# An antibody Fv against a CHC2-type zinc finger

The target is a zinc finger CHC2-type domain-containing protein from Actinomycetes, possibly a single domain of it.

Target sequence: MAAFDPPDPRDIVAAVSPYAELSVLDVGVLRGTCPFCGSTAFRVRPGHGTFCCYGCGEGGDARAFRAAVERHG

Starting Fv, with heavy (H:) and light (L:) chains each numbered sequentially: VH: EVQLVESGGGLVQPGGSLRLSCAASGFDFSRSFMHWVRQSPGKGLEWVARINVYLGNTRYADSVKGRFTISADTSKNTAYLQMNSLRAEDTAIYYCSRQGDDGYPGFDYWGQGTLVTVSS VL: DIQMTQSPILLSASVGDRVTITCRASQDIGYFLAWYQQRTNGSPRLLIYSTSNLQSGVPSRFSGSRSGTDFTLTISSLQPEDEADYYCQQTFTNPFTFGAGTKVEIK

Predicted starting complex, target first:
Amino acid sequence: MAAFDPPDPRDIVAAVSPYAELSVLDVGVLRGTCPFCGSTAFRVRPGHGTFCCYGCGEGGDARAFRAAVERHG
Amino acid sequence: EVQLVESGGGLVQPGGSLRLSCAASGFDFSRSFMHWVRQSPGKGLEWVARINVYLGNTRYADSVKGRFTISADTSKNTAYLQMNSLRAEDTAIYYCSRQGDDGYPGFDYWGQGTLVTVSS
Amino acid sequence: DIQMTQSPILLSASVGDRVTITCRASQDIGYFLAWYQQRTNGSPRLLIYSTSNLQSGVPSRFSGSRSGTDFTLTISSLQPEDEADYYCQQTFTNPFTFGAGTKVEIK
Repeated sequence: MAAFDPPDPRDIVAAVSPYAELSVLDVGVLRGTCPFCGSTAFRVRPGHGTFCCYGCGEGGDARAFRAAVERHG
Repeated sequence: EVQLVESGGGLVQPGGSLRLSCAASGFDFSRSFMHWVRQSPGKGLEWVARINVYLGNTRYADSVKGRFTISADTSKNTAYLQMNSLRAEDTAIYYCSRQGDDGYPGFDYWGQGTLVTVSS
Repeated sequence: DIQMTQSPILLSASVGDRVTITCRASQDIGYFLAWYQQRTNGSPRLLIYSTSNLQSGVPSRFSGSRSGTDFTLTISSLQPEDEADYYCQQTFTNPFTFGAGTKVEIK
């Protein structure tokens, strides 16, 4: 029986994309505006399943991103 | 076309309050970052505050923390800056500006500015 | 706070000259630096974002570069309409600080 799988909770792009428009910066690296501080030093690495903002220090996996949304939102 | 129009500036005594408005049109305001930037002869351009209109979070320069509040009303496509406990050093032209959510590093649209004068 | 130190404060040049304005960040800000033009009685206008990317509608005589924490705005051939104040701004971390500005005037 094939049930519809929910979106992978580790899918960093799915977690981030509602809060930032992501575009390709380089192979395996997406850029956006940090939803938490507005820094343009915000990166998403889908292959690693991570995000990082070098401006405010928020970073981690998709779970960490959702936690940051709750803290900042 | 993108437009930003500030209003609400004027003369106020120290310790007073003003509320500035920034009426926006020509873009999706609900998914934007809105900023206030002020300009004075003594300090030049100084970033004051920003709001992520979609998420609702805010950031402030240390010089205005606790005194100023940035907010947005998506039903009116308007950002606000509530300024309390005003000081002489808050005298400036206040601009609102837009930052896109797609990683553009700069503020690509600016209003005409509104003058705030804090003086006895 | 990251300080942005601009030089010169005032630059007087002739039409056709190559003009260079510098901006130094007090710490590493990567490429996250924008340049603005402000003409007399005007609002700031974004010229360059991410150090070297020209904003749409900005003439190609404007260019930007970086060496470490030193950033440069260059106008390859100064035109009369380039008489203005120029500001750099870091977009790396809050507060998003501006340089003090450089006035460019035509002699």

All structures and binding changes here are computed predictions, with none measured in the lab.

## CDR-L3 and CDR-H3 along the target's Thr33 to Thr40 loop

The first mutant changes L:phenylalanine 96 to tryptophan, and predicted binding is weaker than for the starting Fv, which remains the working design. L:Phe96, in CDR-L3, rests against the target's Gly38 and Ser39. Glycine has no side chain, so a flat ring can lie close to the backbone there. The mutant has no reliable modelled pose, but the larger indole may fit this spot poorly.

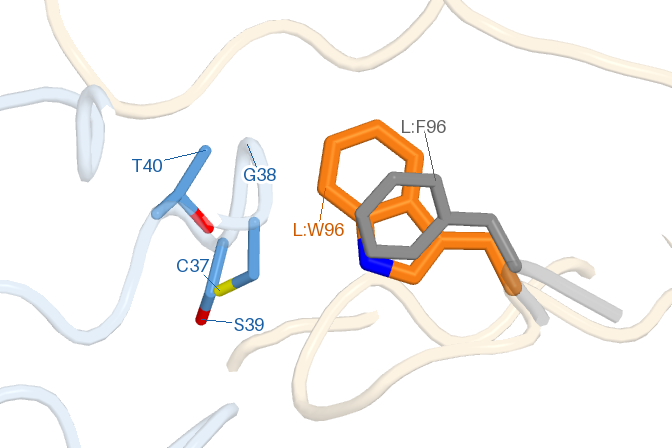
L:phenylalanine 96 to tryptophan beside target Cys37 to Thr40, with the old side chain gray, the new one orange and target residues blue. Dashes in these pictures mark polar contacts in a single prediction; the text counts only contacts that most of the models share.

Changing H:glycine 103 to tyrosine together with H:proline 105 to alanine is predicted to impair binding. In CDR-H3, the backbone of H:Gly103 hydrogen-bonds to target Thr33, and H:Pro105 sits against Thr40. Replacing either a glycine or a proline can alter the shape a loop prefers. The new complex is too uncertain to read, and the two effects cannot be separated.

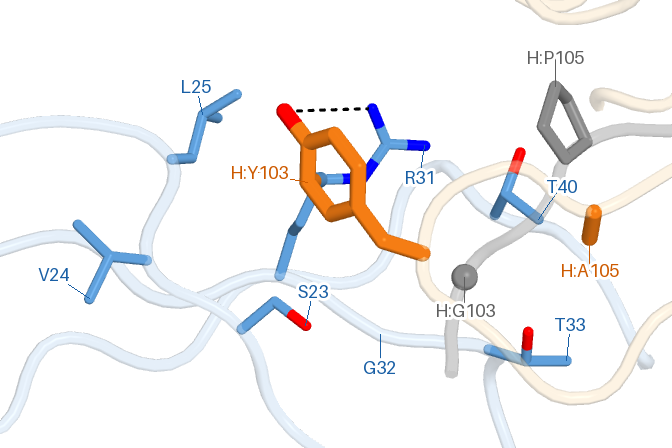
H:glycine 103 to tyrosine and H:proline 105 to alanine, with target residues including Arg31, Thr33 and Thr40.

## The loops around target Pro35 to Gly38

With H:leucine 55 to threonine, the mutant scores below the working design. H:Leu55, in CDR-H2, nestles against a hydrophobic patch made of the target's Tyr19, Pro35 and Phe36. Threonine is shorter and more polar, and probably covers these rings less well, though the prediction settles on no clear placement.

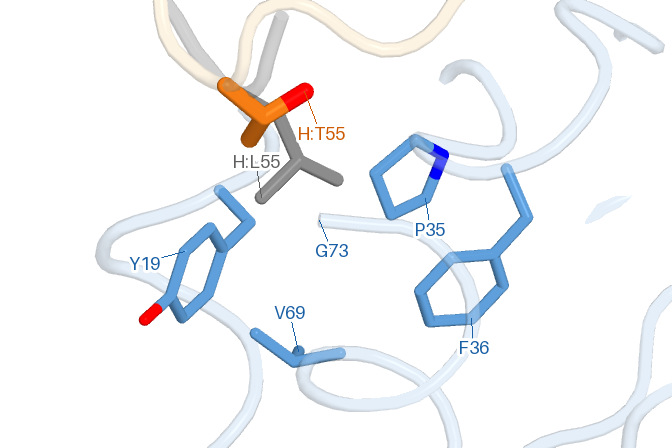
H:leucine 55 to threonine, overlaid on the working design's pose near target Tyr19, Pro35 and Phe36.

L:phenylalanine 96 to asparagine is expected to make a weaker binder. A small amide replaces the ring that covers target Gly38 and Ser39, and the docking becomes uncertain. With both a larger and a smaller residue falling short, the site seems to depend on a close match of shape.

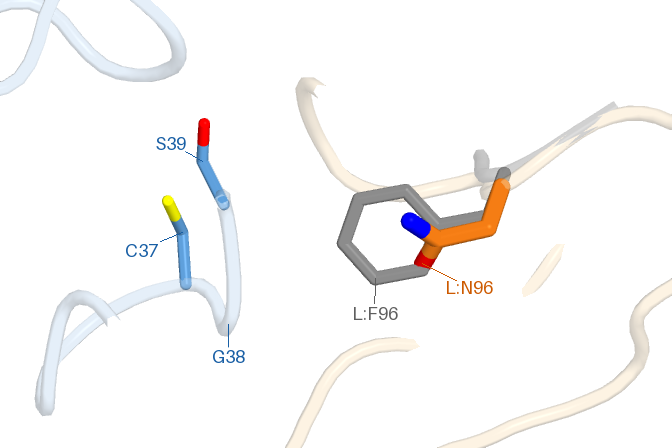
L:phenylalanine 96 to asparagine, overlaid on the working design's pose near target Cys37, Gly38 and Ser39.

The next mutant pairs H:arginine 50 to aspartate with L:phenylalanine 96 to tyrosine. Predicted binding is reduced. H:Arg50, in CDR-H2, hydrogen-bonds to the backbone of target Phe36 and Cys37 and lies against Cys37 and Gly38. Aspartate is much shorter and cannot donate to backbone carbonyls as arginine can, while tyrosine adds a hydroxyl to the ring over Gly38 and Ser39. Either could be responsible, and no dependable structure is available to tell.

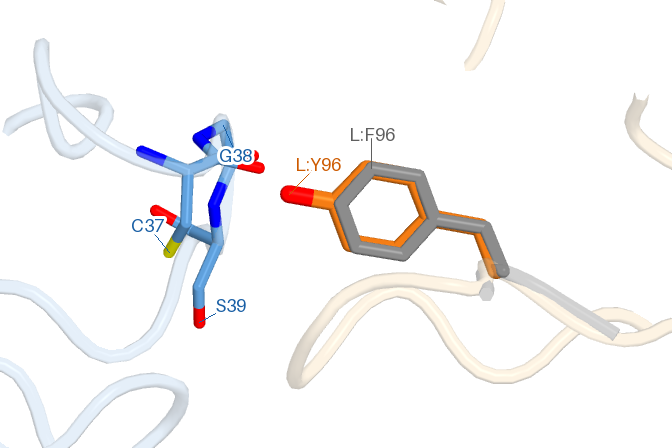
L:phenylalanine 96 to tyrosine, overlaid on the working design's pose near target Cys37, Gly38 and Ser39.

H:phenylalanine 33 to leucine also gives weaker predicted binding. This CDR-H1 ring spans the target's Thr33, Pro35 and Gly38. The mutant's contacts cannot be assigned with confidence. Leucine keeps the hydrophobic character, so the loss suggests that the flat face matters, as it often does against proline and glycine.

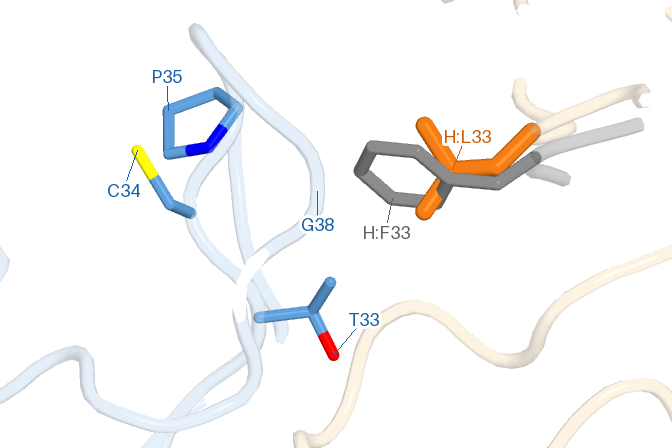
H:phenylalanine 33 to leucine beside target Thr33, Cys34, Pro35 and Gly38.

Combining H:phenylalanine 33 to tryptophan with H:leucine 55 to proline yields a mutant that scores below the working design. Both original residues touch target Pro35, and how their replacements sit is unresolved. Tryptophan could crowd the loop, while proline shortens the reach toward Tyr19 and Phe36 and constrains the CDR-H2 backbone. Neither edit can be blamed alone.

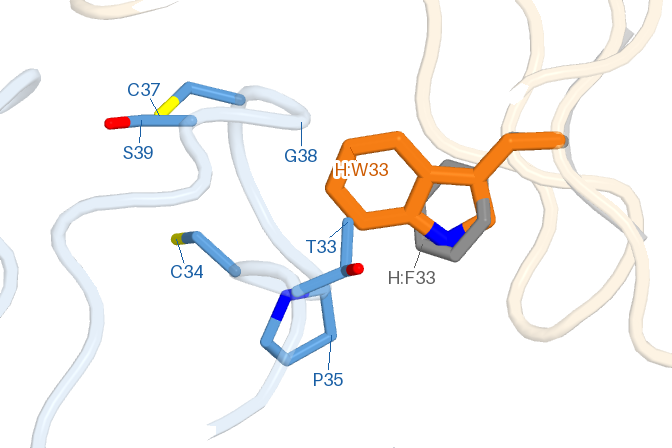
H:phenylalanine 33 to tryptophan, overlaid on the working design's pose near target Thr33, Pro35 and Gly38.

For H:arginine 59 to histidine with H:glycine 100 to glutamate, predicted binding is reduced. H:Arg59 hydrogen-bonds to the backbone of target Phe36 and leans on Cys37, and the H:Gly100 backbone bonds to Thr33. Histidine may lack the reach, or glutamate may disturb CDR-H3 with its bulk and charge. Without a trustworthy pose, both explanations stay open.

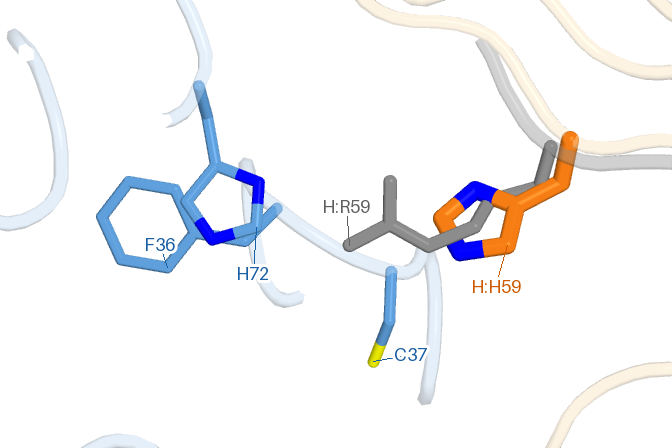
H:arginine 59 to histidine beside target Phe36, Cys37 and His72.

L:asparagine 94 to phenylalanine is predicted to impair binding. In CDR-L3, L:Asn94 makes a hydrogen bond to the backbone of target Cys37. A phenyl ring cannot supply that bond, which plausibly accounts for the decline, although the mutant's position on the target is unclear.

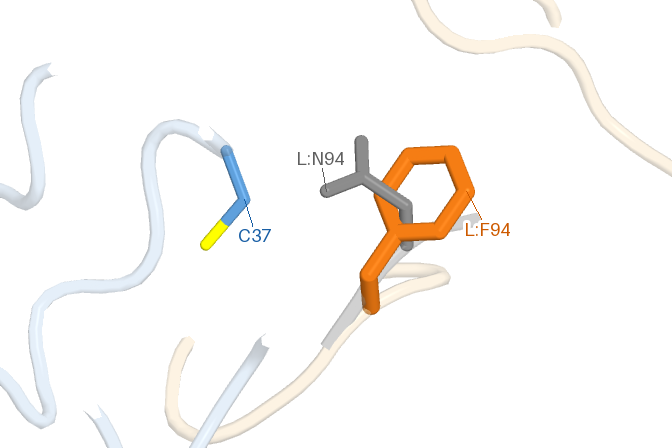
L:asparagine 94 to phenylalanine beside target Cys37.

The mutant carrying H:leucine 55 to phenylalanine is expected to be a weaker binder. It offers an aromatic ring to the target's Tyr19, Pro35 and Phe36, yet no convincing complex emerges. Taken with the threonine result, this suggests that the patch needs leucine's size and shape as well as its hydrophobicity. The working design is still the starting Fv.

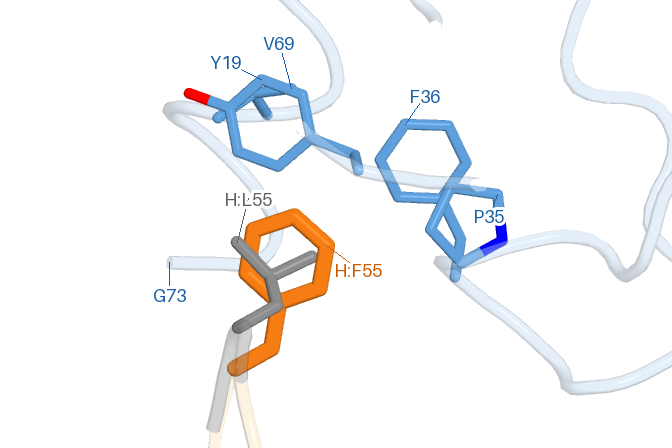
H:leucine 55 to phenylalanine beside target Tyr19, Pro35 and Phe36.

## The target's Pro18 to Glu21 loop

With H:tyrosine 54 to serine and H:aspartate 102 to glutamate, predicted binding is essentially unchanged, and neither edit is kept. H:Tyr54 lies on target Tyr19, whereas serine only grazes Pro18 and Tyr19. H:Glu102, like the aspartate, presses a negative charge against target Glu21, and it adds a backbone hydrogen bond to Ser23. Elsewhere, H:Arg31 and H:Asn57 gain bonds to the backbone of Ser17 and Phe36, respectively. These gains may offset the lost packing, or both positions may matter little.

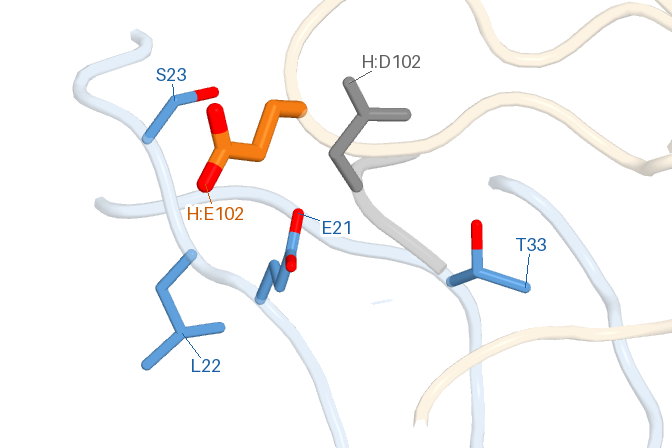
H:aspartate 102 to glutamate beside target Glu21, Leu22, Ser23 and Thr33.

Changing H:aspartate 101 to tryptophan along with L:glycine 30 to methionine gives stronger predicted binding, and this mutant becomes the working design. H:Asp101 has a backbone-to-backbone hydrogen bond with target Glu21, but also holds its charge close to that acidic side chain. H:Trp101 instead lies against Tyr19 and Ala20, and its backbone hydrogen-bonds to Thr33. Trading charge repulsion for hydrophobic packing is a likely benefit. In CDR-L1, neither the glycine nor the methionine touches the target consistently, but a contribution from that edit cannot be excluded.

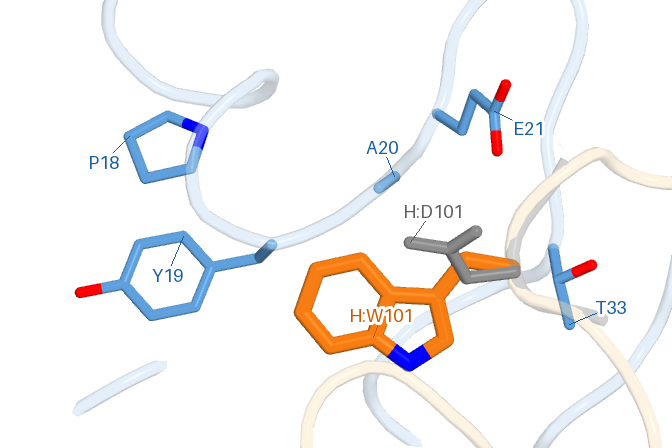
H:aspartate 101 to tryptophan beside target Pro18 to Glu21 and Thr33.

## The light chain at target Thr40 and Cys37

After the single edit L:phenylalanine 32 to serine, predicted binding is greatly improved, and the serine is carried forward. The CDR-L1 phenylalanine packs against target Thr40 and Ala41, while the much smaller serine hydrogen-bonds to Thr40. Other contacts shift too: L:Met30 now reaches target Tyr54, L:Thr91 packs against Thr40, and H:Asn57 bonds to the backbone of His72. H:Trp101 and H:Gly103 give up their backbone bonds to Thr33. One reading is that removing the ring lets the light chain settle closer while giving Thr40 a polar partner.

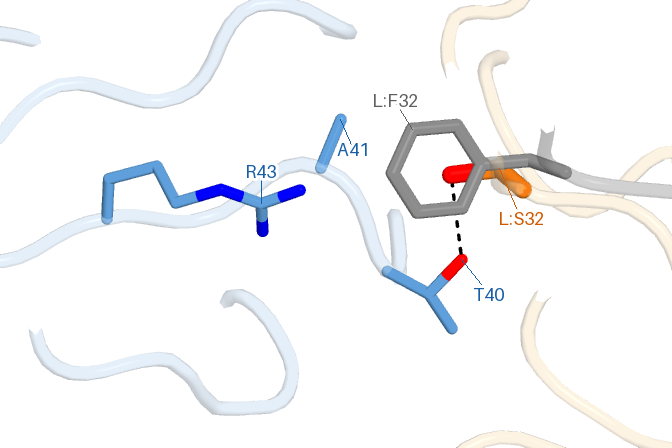
L:phenylalanine 32 to serine beside target Thr40, Ala41 and Arg43.

L:asparagine 94 to glutamate scores below the new working design and is dropped. Glutamate touches target Cys37 but loses asparagine's hydrogen bond to its backbone. H:Arg50 also loses its bond to Cys37, and H:Asn57 exchanges backbone bonds with Pro35 and His72 for a bond to Phe36. Like phenylalanine, a charged glutamate side chain has no hydrogen to donate, so both results point to a need for asparagine's amide.

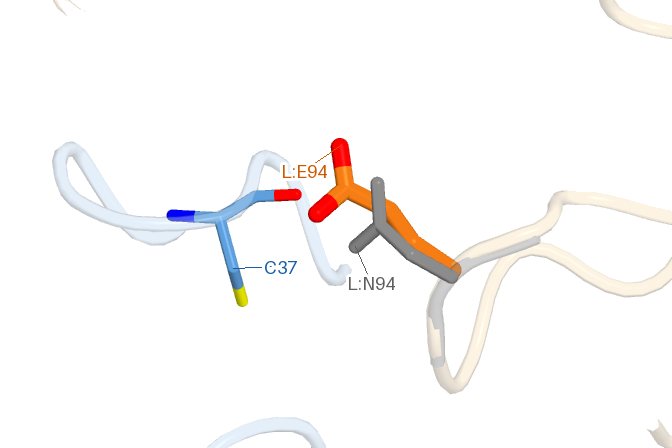
L:asparagine 94 to glutamate beside target Cys37.

H:proline 105 to alanine together with L:threonine 91 to aspartate is predicted to improve binding, and both edits join the working design. H:Ala105 only brushes target Thr40, where the proline packed against it. L:Asp91, in CDR-L3, keeps the threonine's packing and its backbone and side-chain hydrogen bonds with Thr40. The contacts do not explain the gain, though a carboxylate may be a better acceptor here. Neither edit is tested alone, but the alanine's presence in this mutant suggests that its earlier pairing with H:Tyr103 suffered from the tyrosine or from the different background.

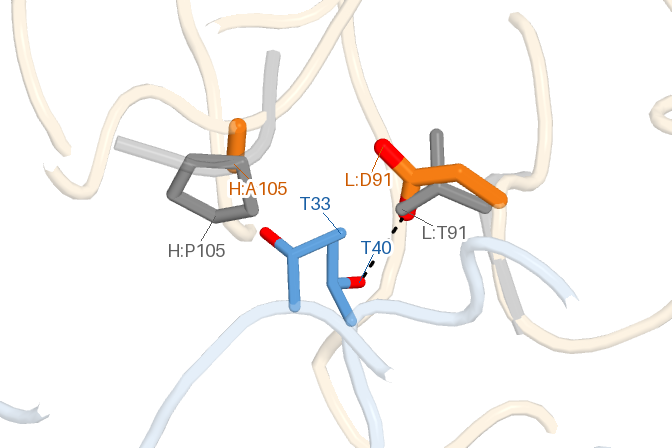
L:threonine 91 to aspartate and H:proline 105 to alanine beside target Thr33 and Thr40.

## What the target wants from a binder

The best design overall carries H:Trp101, H:Ala105, L:Met30, L:Ser32 and L:Asp91. Its interface is confidently modelled, and its predicted binding is far stronger than that of the starting Fv.

Final sequence: VH: EVQLVESGGGLVQPGGSLRLSCAASGFDFSRSFMHWVRQSPGKGLEWVARINVYLGNTRYADSVKGRFTISADTSKNTAYLQMNSLRAEDTAIYYCSRQGWDGYAGFDYWGQGTLVTVSS VL: DIQMTQSPILLSASVGDRVTITCRASQDIMYSLAWYQQRTNGSPRLLIYSTSNLQSGVPSRFSGSRSGTDFTLTISSLQPEDEADYYCQQDFTNPFTFGAGTKVEIK

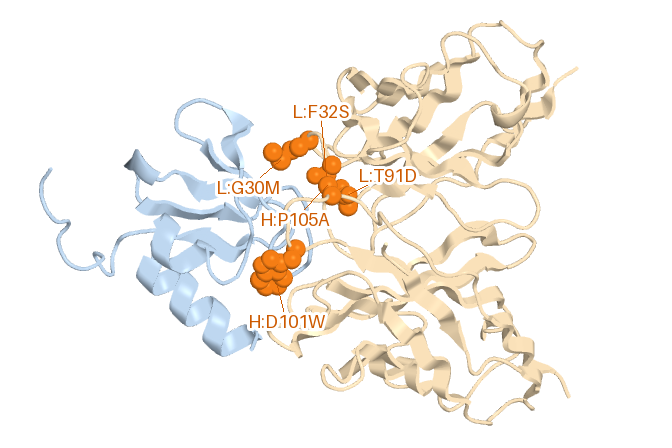
The whole final complex, with the target pale blue, the binder pale orange and side chains that differ from the start as orange spheres.

The predictions favor a close fit around the target's Thr33 to Thr40 loop. That means phenylalanine at H:33 over Pro35 and Gly38, phenylalanine at L:96 over Gly38 and Ser39, and leucine at H:55 against Tyr19, Pro35 and Phe36. The loop's exposed backbone suits hydrogen-bond donors, notably L:Asn94 at Cys37. H:Arg50 and H:Arg59 bond to the Phe36 backbone and also appear worth keeping, though each is changed only alongside another edit.

At target Thr40, the predictions favor small polar partners, most clearly serine at L:32, with aspartate at L:91 supported only together with alanine at H:105. Beside Tyr19 and Ala20 they favor a large aromatic at H:101, with evidence likewise from a paired edit.

The predictions argue against resizing the side chains at H:33, H:55 and L:96, removing the donor at L:94, or keeping a bulky ring at L:32. An acid at H:101, close to target Glu21, is probably best avoided too. H:Asp102 remains beside that glutamate, and a neutral or positive residue there is untested.